# Thioredoxin and a nanobody: a review of replacements at a greasy strand edge

## The target and its site

The target was a thioredoxin from the TACK group of archaea, possibly one domain of a longer protein. Thioredoxins are small proteins that reduce disulfide bonds in other proteins. The binder was a nanobody of 125 residues. Both chains were numbered sequentially from the first residue shown, not by an antibody scheme.

Target sequence: MNGMTDIIELDESSFKKFVNRKTHSLVYFWAPWCNPCKHMTPIVEKISKKYGERISIGKVDVSTNPEIASKYFIAAVPTFILFKEGTILEVLVGAVAERRLESMIKGFITEEEEEEFSI

Starting design: DVQLVESGGGLVQPGGSLRLSCAASGRPISIVPMGWFRQAPGKAREFVVAIRFAGRTYDAVSLEGRFTISRDNAKNTVYLQINSLRPEDTAVYYCASPSVITSLFPVSPSDYAYWGQGTLVTVSS

Predicted starting complex, target first:
Amino acid sequence: MNGMTDIIELDESSFKKFVNRKTHSLVYFWAPWCNPCKHMTPIVEKISKKYGERISIGKVDVSTNPEIASKYFIAAVPTFILFKEGTILEVLVGAVAERRLESMIKGFITEEEEEEFSI
Amino acid sequence: DVQLVESGGGLVQPGGSLRLSCAASGRPISIVPMGWFRQAPGKAREFVVAIRFAGRTYDAVSLEGRFTISRDNAKNTVYLQINSLRPEDTAVYYCASPSVITSLFPVSPSDYAYWGQGTLVTVSS
Repeated sequence: MNGMTDIIELDESSFKKFVNRKTHSLVYFWAPWCNPCKHMTPIVEKISKKYGERISIGKVDVSTNPEIASKYFIAAVPTFILFKEGTILEVLVGAVAERRLESMIKGFITEEEEEEFSI
Repeated sequence: DVQLVESGGGLVQPGGSLRLSCAASGRPISIVPMGWFRQAPGKAREFVVAIRFAGRTYDAVSLEGRFTISRDNAKNTVYLQINSLRPEDTAVYYCASPSVITSLFPVSPSDYAYWGQGTLVTVSS
């Protein structure tokens, strides 16, 4: 049962540590009343099963965590932010196709490997 | 609360270079895109270049790469490097910021909520 083990529900006490990890962290901003999120949540679960050993995936309910949403200027859900060591690497606003979300993840992993060789 | 203050404008000769600064206060520039626009006398405000998180940039194709944006998150400051200056680059230069996080490079003035007062760049013989 992979759905319970791969996406971490984040709140104010756990968010900062999660996004400051040395590995990539994907944060999915959502809300229970968000109809597009009903379609996105299963997609995020599929991504988590496929990439969960290479990327940490968490979710933030903006209705119960308004201060986190405000800090990142979130105006719409769903929104996805990719972090590494506290730095924002990419943002996707709105519902997106699974392929688009997957390409973002893969692109940043490949791009980082190229930057390491450029030093 | 959000203020953007440009500086570094002045009179320069053709072929010269100039670096403009935009000091931001009231919000961290690392989270939302930042952009530079310019307005020549009698013309509409036009897009020059923007920067997003992770240092990604997008510049107007017509400027042929002569304009480079950068930022210093610790100083909360954005820069515009202008090289190979031409008389047609004479304009008031503005930095700008959107009000919300976005996945796109905002290239239209209507995508930006906060604007500086501008700094004048004059290119003459």

The nanobody sat against a mostly hydrophobic patch of the target. Target Lys71 and Tyr72 closed a helix, target Phe73, Ile74 and Ala75 followed in a loop, and target Thr79, Ile81 and the run from Ile88 to Val93 lay in strands. Target Glu90 put a negative charge in the middle of that run.

All three binding loops of the starting design took part. In the first loop, binder Arg27, Ile31 and Val32 lay against target Phe73, and Ile31 also reached target Tyr72 and Ile88. In the second, binder Arg52 and Arg56 formed salt bridges with target Glu90, Arg56 also paired with target Glu111 and rested on target Phe108, and binder Phe53 covered target residues 88 to 91, with Ala54 beside it on Leu89. In the third, binder Ile101 bonded backbone to backbone with target Phe73 and packed on target Phe73, Ile74 and Val91, while Val100 met target Ala75 and Ser103 met target Leu92.

No laboratory measurements stood behind this review: the structures and the binding outcomes were all computed.

## Val32Leu + Ser99Ala

Our calculations indicated that Val32Leu + Ser99Ala favored complex formation with the target, a clear predicted improvement, and the pair entered the working design. Binder residue 32, in the first loop, lay on target Phe73 both before and after. Residue 99, early in the third loop, made only slight contact with the same phenylalanine in either form. Elsewhere, binder Ser103 gained packing on target Val93, while Ile31 lost its contact with target Ile88. Leucine's extra bulk may have suited the aromatic ring of Phe73, but the two replacements were made together and the credit could not be divided.

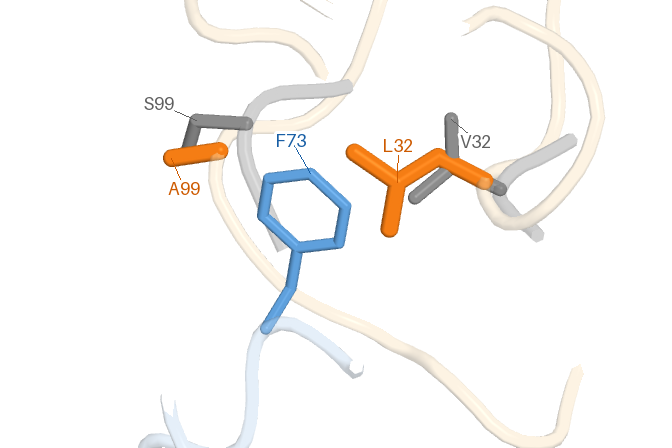
Val32Leu and Ser99Ala near target Phe73, with the old side chains in gray, the new ones in orange and the target in blue. These views use one predicted model apiece and draw its polar contacts as dashes; the text goes by what most predictions agree on, which may be fewer bonds.

## Leu32Ile + Ser103Phe

Binding to the target was examined for the Leu32Ile + Ser103Phe variant, and the predicted result was a large loss relative to the working design, which stayed as it was. Before the round, binder Leu32 packed on target Phe73, and binder Ser103, late in the third loop, packed on target Leu92 and Val93. Afterwards the model could not place either new side chain reliably. Phenylalanine is far larger than serine and may have been too bulky beside Leu92 and Val93. That remained a guess, because the change at residue 32 was never separated from it.

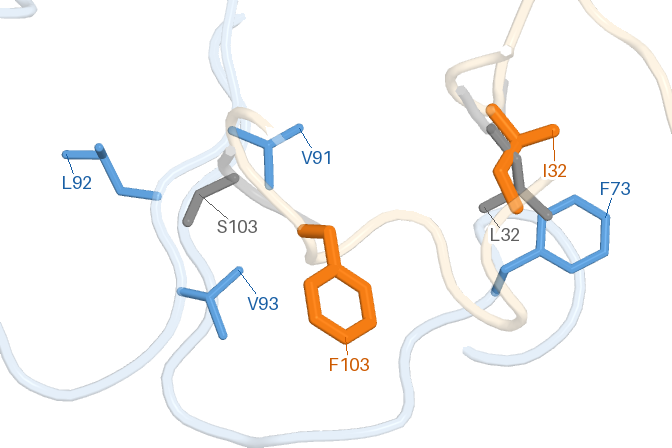
Leu32Ile and Ser103Phe, with target Phe73, Val91, Leu92 and Val93.

## Ala54Trp

With Ala54Trp, this binder was predicted to grip the target much worse, and the replacement was dropped. Binder Ala54, in the second loop, had only grazed target Ile88 and Leu89. The tryptophan had no trustworthy position in the model, so no new contacts could be read from it. The likeliest reason was size: a small side chain close to the strand gave way to the largest one available, probably with too little room to take it.

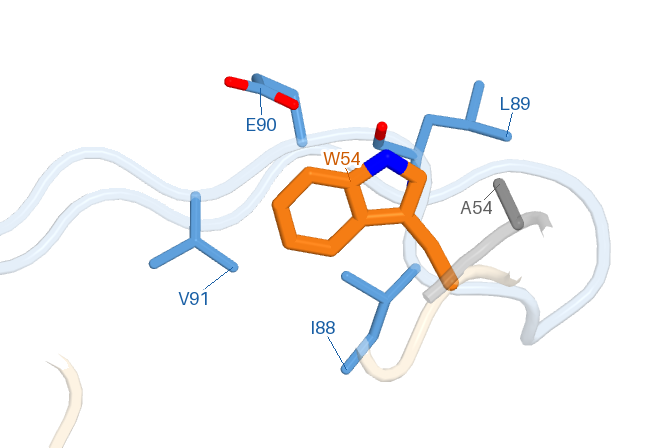
Ala54Trp laid onto the earlier design's pose, with target Ile88, Leu89, Glu90 and Val91.

## Phe53Tyr

As a variant of the working design, Phe53Tyr was predicted to be a much stronger binder of the target, and it was carried forward. Binder residue 53, in the second loop, covered target Ile88, Leu89, Glu90 and Val91 in both forms. Around it, the backbone of binder Ala54 gained a hydrogen bond with the backbone of target Ile88, and binder Ile101 began to pack on target Ile81. Tyrosine kept the aromatic ring and added a polar hydroxyl, which may have been better tolerated at an edge that included charged Glu90. No hydrogen bond from that hydroxyl was seen, so the contacts explained the size of the gain only in part.

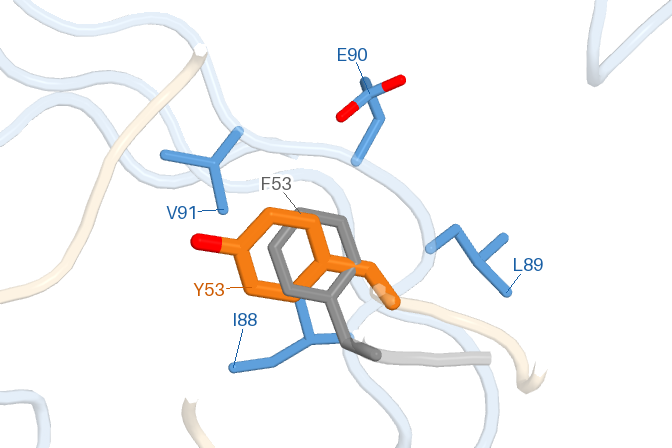
Phe53Tyr, with target Ile88, Leu89, Glu90 and Val91.

## Ile31Asp

Our calculations indicated that Ile31Asp strongly disfavored complex formation with the target, and the working design was kept. Binder Ile31, in the first loop, had packed on target Tyr72 and Phe73. Once aspartate took its place, the model offered no dependable arrangement at that position. The inferred cause was charge: a greasy side chain resting on two aromatic residues had been exchanged for a negatively charged one, which such surroundings would not be expected to welcome.

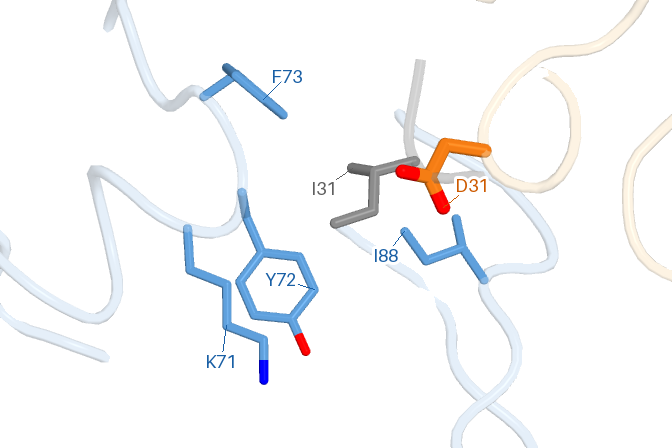
Ile31Asp, with target Lys71, Tyr72, Phe73 and Ile88.

## Val100Thr

Binding to the target was examined for the Val100Thr variant, and the predicted result was a clear loss relative to the working design, so valine stayed. Binder residue 100, in the third loop, packed on target Ala75 before and after. The one visible cost lay elsewhere, where binder Tyr53 no longer packed on target Glu90. Threonine is close to valine in size but more polar, and the local contact survived the exchange. The contacts therefore gave no firm explanation for the setback.

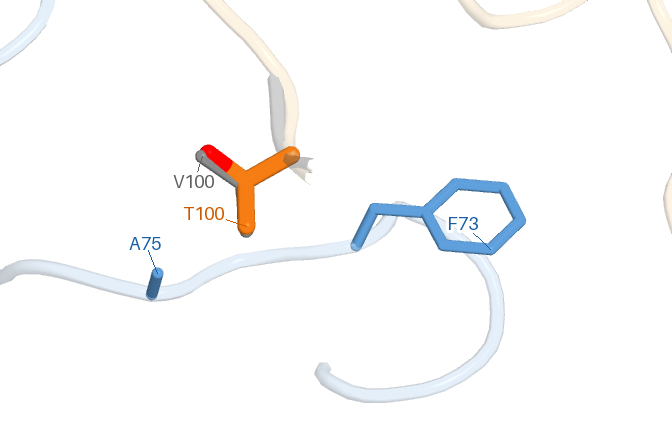
Val100Thr, with target Phe73 and Ala75.

## Arg52Trp

With Arg52Trp, this binder was predicted to grip the target far worse, and arginine was retained. Binder Arg52, in the second loop, had formed a salt bridge with target Glu90. The tryptophan that replaced it could not be positioned with any confidence. Tryptophan carries no charge and could not pair with the glutamate, so the loss of that salt bridge was the probable cause.

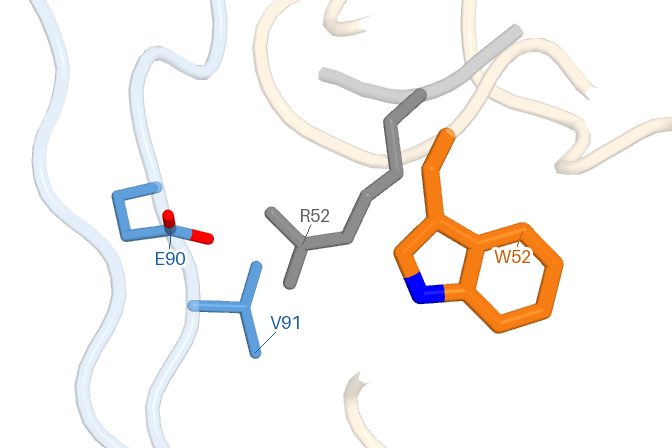
Arg52Trp laid onto the earlier design's pose, with target Glu90 and Val91.

## Ile31Phe + Thr102Asp

As a variant of the working design, Ile31Phe + Thr102Asp was predicted to be a much weaker binder of the target, and neither replacement was kept. Binder Ile31 had packed on target Tyr72 and Phe73, while binder Thr102, in the third loop, had made slight contact with target Val91 and Val93. Neither new residue settled into a position that could be trusted. A negative charge next to two valines was one plausible source of trouble, and the larger ring at residue 31 was another. The round could not tell them apart.

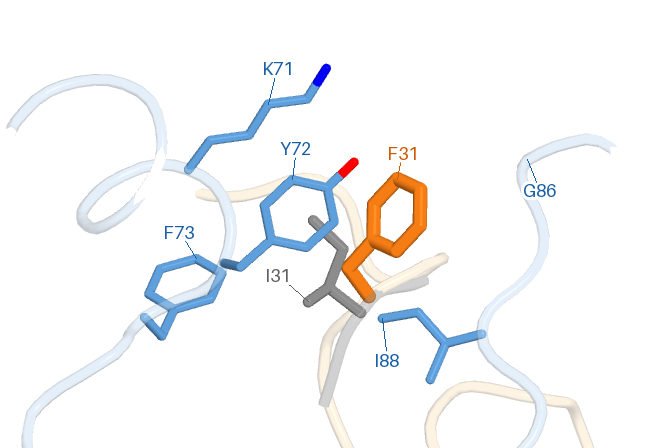
Ile31Phe laid onto the earlier design's pose, with target Lys71, Tyr72, Phe73, Gly86 and Ile88.

## Thr102Arg

Our calculations indicated that Thr102Arg disfavored complex formation with the target, a plain loss that left the working design unchanged. Like the threonine, the arginine only skimmed target Val91 and Val93. Binder Ile31 regained packing on target Ile88, but the backbone hydrogen bond between binder Ala54 and target Ile88 disappeared. A long, charged side chain probably had little to gain beside two hydrophobic valines.

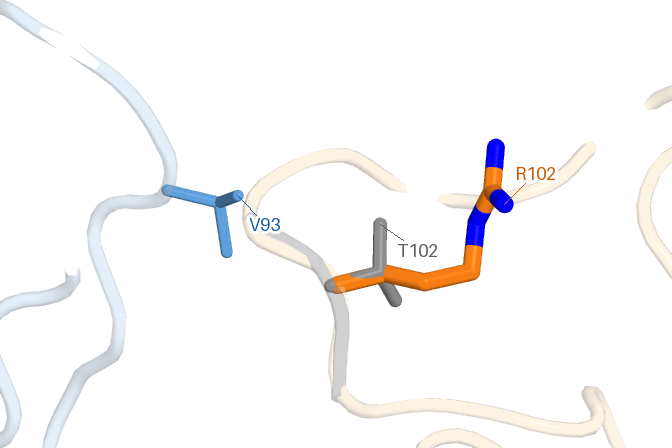
Thr102Arg, with target Val93.

## Val100Ser

Binding to the target was examined for the Val100Ser variant, and the predicted result was near parity with the working design, so valine was left in place. The contact moved: valine had packed on target Ala75, whereas serine packed on target Phe73. Serine is smaller than valine and also polar, yet it cost almost nothing. Polarity alone was therefore unlikely to account for the poorer showing of threonine at this position.

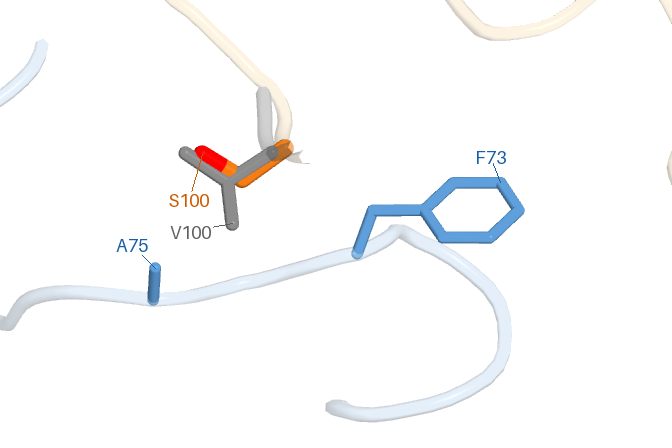
Val100Ser, with target Phe73 and Ala75.

## Arg52Thr + Ile101Val

With Arg52Thr + Ile101Val, this binder was predicted to grip the target far worse, and both original residues stayed. Binder Arg52 had held its salt bridge with target Glu90. Binder Ile101, at the center of the third loop, had bonded through its backbone to that of target Phe73 and packed on target Phe73, Ile74, Ile81 and Val91. The model gave no credible placement for either newcomer. Threonine is uncharged, so losing the salt bridge again offered a likely reason, but the part played by the shorter valine could not be isolated.

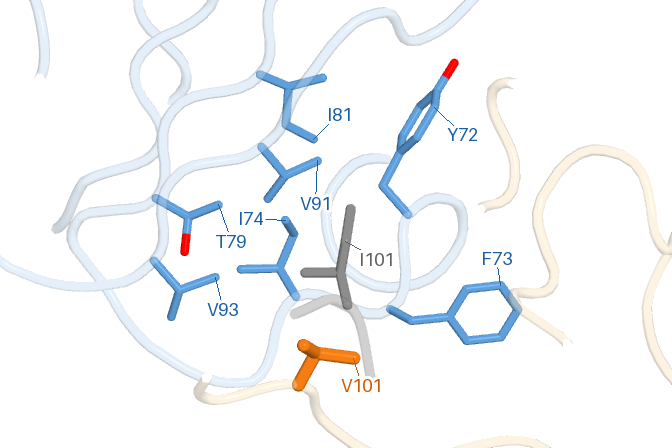
Ile101Val laid onto the earlier design's pose, with target Tyr72, Phe73, Ile74, Thr79, Ile81, Val91 and Val93.

## Pro98Val

As a variant of the working design, Pro98Val was predicted to be a stronger binder of the target, a clear gain, and it was carried forward. Binder residue 98 opened the third loop and had no lasting contact with the target, either as proline or as valine. Any benefit was presumably indirect, perhaps through the shape of the loop, but the contacts did not show how it arose.

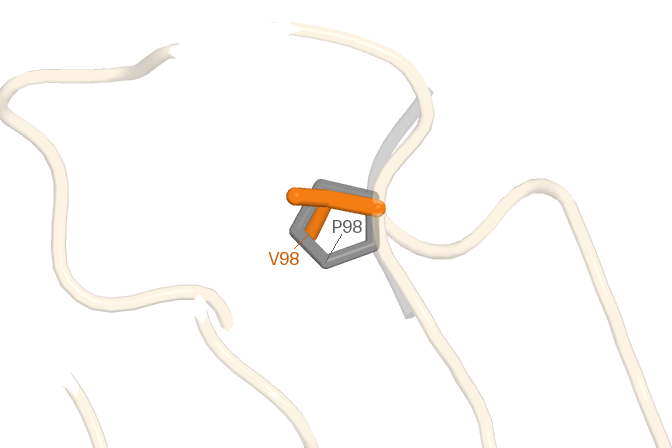
Pro98Val in the binder's third loop, with no target residue close enough to be drawn.

## Ile101Leu

Our calculations indicated that Ile101Leu was about neutral toward complex formation with the target, and isoleucine stayed in the working design. Leucine at binder residue 101 kept the backbone hydrogen bond with target Phe73 and the packing on target Ile81 and Val91. It gave up the packing on target Phe73 and Ile74. The two side chains are equally large and equally hydrophobic, which probably explained why the exchange mattered so little.

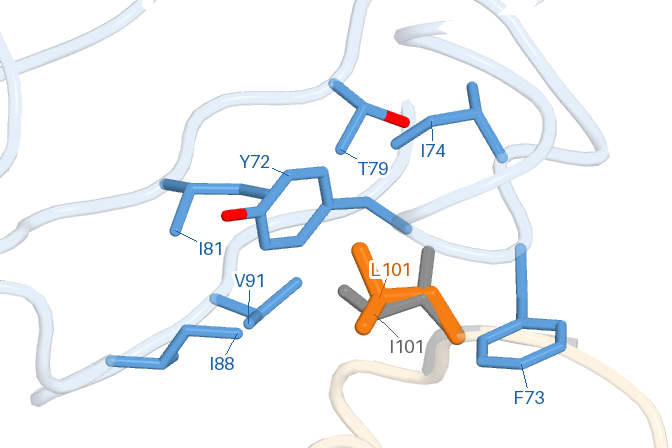
Ile101Leu, with target Tyr72, Phe73, Ile74, Thr79, Ile81, Ile88 and Val91.

## Pro28Met + Ala54Leu

Binding to the target was examined for the Pro28Met + Ala54Leu variant, and the predicted result was a clear loss relative to the working design, which was kept. Binder Pro28, in the first loop, had lightly touched target Phe73, and methionine made no lasting contact. At residue 54, leucine preserved both the backbone hydrogen bond with target Ile88 and the packing on target Leu89. The visible changes were too small to explain the loss, and the pair left its source open.

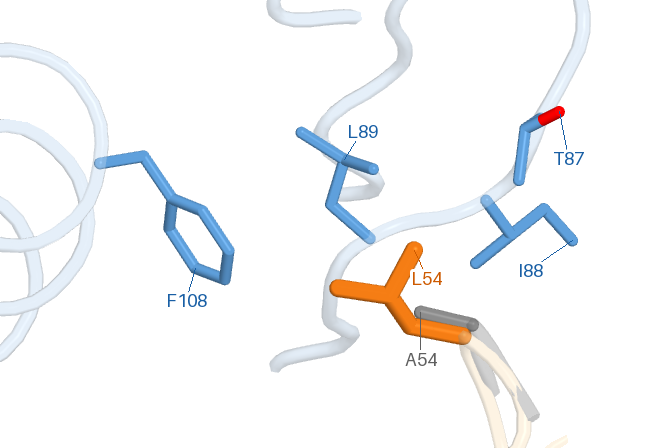
Ala54Leu, with target Thr87, Ile88, Leu89 and Phe108.

## Tyr53Ser

With Tyr53Ser, this binder was predicted to grip the target far worse, and tyrosine was retained. Binder Tyr53 had packed on target Ile88 and Val91, whereas serine reached only Ile88. The backbone hydrogen bond between binder Ala54 and target Ile88 was lost as well, and new packing of binder Ile31 on Ile88 did not make up for it. Serine has no aromatic ring and much less surface to lay on the strand, which was the likely reason.

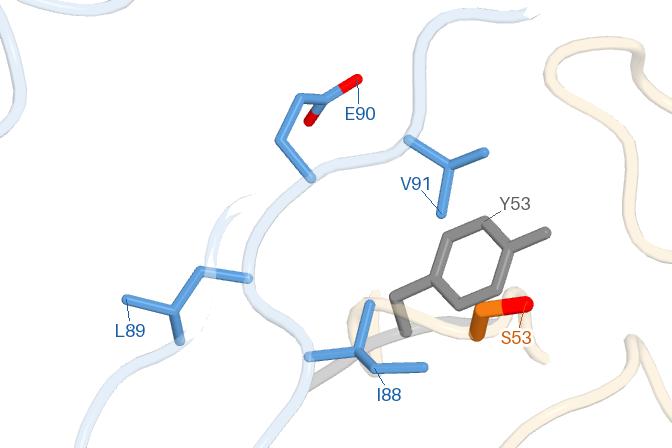
Tyr53Ser, with target Ile88, Leu89, Glu90 and Val91.

## Leu32Phe

As a variant of the working design, Leu32Phe was predicted to be a much weaker binder of the target, and leucine stayed. The phenylalanine still packed on target Phe73, but its neighbors fared badly: binder Ile31 lost target Tyr72, and binder Ile101 lost its packing on target Phe73 and Ile81. The larger ring may have crowded these residues out of place.

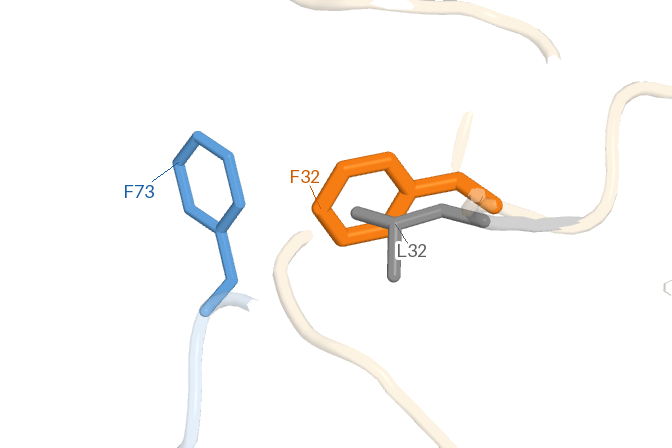
Leu32Phe, with target Phe73.

## Ala54Val + Ser103Ile

Our calculations indicated that Ala54Val + Ser103Ile strongly disfavored complex formation with the target, and neither replacement was adopted. Binder Ala54 had bonded through its backbone to target Ile88 and packed on target Leu89. Binder Ser103 had packed on target Leu92 and Val93, with its side chain hydrogen-bonded to the backbone of Val93. Neither new side chain could be located reliably. Isoleucine cannot form a side-chain hydrogen bond, so that loss may have contributed, though the effect of valine at residue 54 was not separated from it.

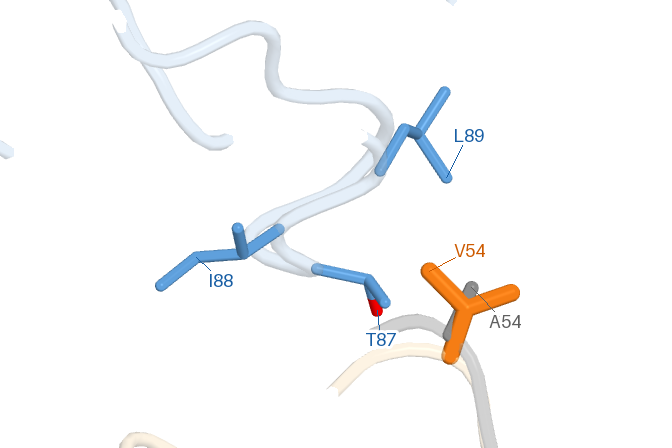
Ala54Val, with target Thr87, Ile88 and Leu89.

## The design that emerged

The best design carried Val32Leu, Ser99Ala, Phe53Tyr and Pro98Val, and it was predicted to bind far better than the starting design. Its modelled interface was a confident one.

Final design: DVQLVESGGGLVQPGGSLRLSCAASGRPISILPMGWFRQAPGKAREFVVAIRYAGRTYDAVSLEGRFTISRDNAKNTVYLQINSLRPEDTAVYYCASVAVITSLFPVSPSDYAYWGQGTLVTVSS

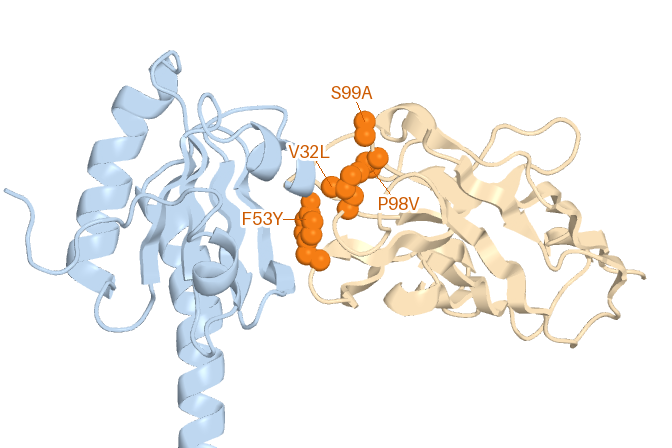
The whole final complex, with the target in pale blue, the binder in pale orange and the side chains that differ from the start as orange spheres.

## What this target wanted from a binder

The predictions favored a hydrophobic core built on target Phe73 and the neighboring strands, with a few well-placed polar contacts around it. Binder residue 53 called for an aromatic side chain: tyrosine did much better than phenylalanine, and serine did far worse. Residue 52 called for arginine opposite target Glu90, since tryptophan alone was very costly, and threonine failed too, though in company with another replacement.

Around Phe73, the predictions favored isoleucine at residue 31 and leucine at residue 32. Aspartate at 31 and phenylalanine at 32 were each badly received, while the other replacements tried there came in pairs and proved less. Residue 101 accepted isoleucine or leucine about equally, with valine unresolved. Residue 100 accepted valine or serine, but not threonine, for reasons the contacts did not reveal.

Beside the strand, a small residue 54 looked safest. Tryptophan was clearly harmful there, and leucine and valine appeared only in losing pairs. Serine at residue 103 was worth keeping for its hydrogen bond to target Val93, although both of its bulkier substitutes were also tested in pairs. At residue 102, arginine was unfavorable, and aspartate was suspect but never isolated. Valine at residue 98 helped without touching the target, a reminder that not every useful position lay at the interface.

The main things to avoid, on these predictions, were charge against the hydrophobic patch, excess bulk beside the strand and the loss of arginine's partnership with Glu90.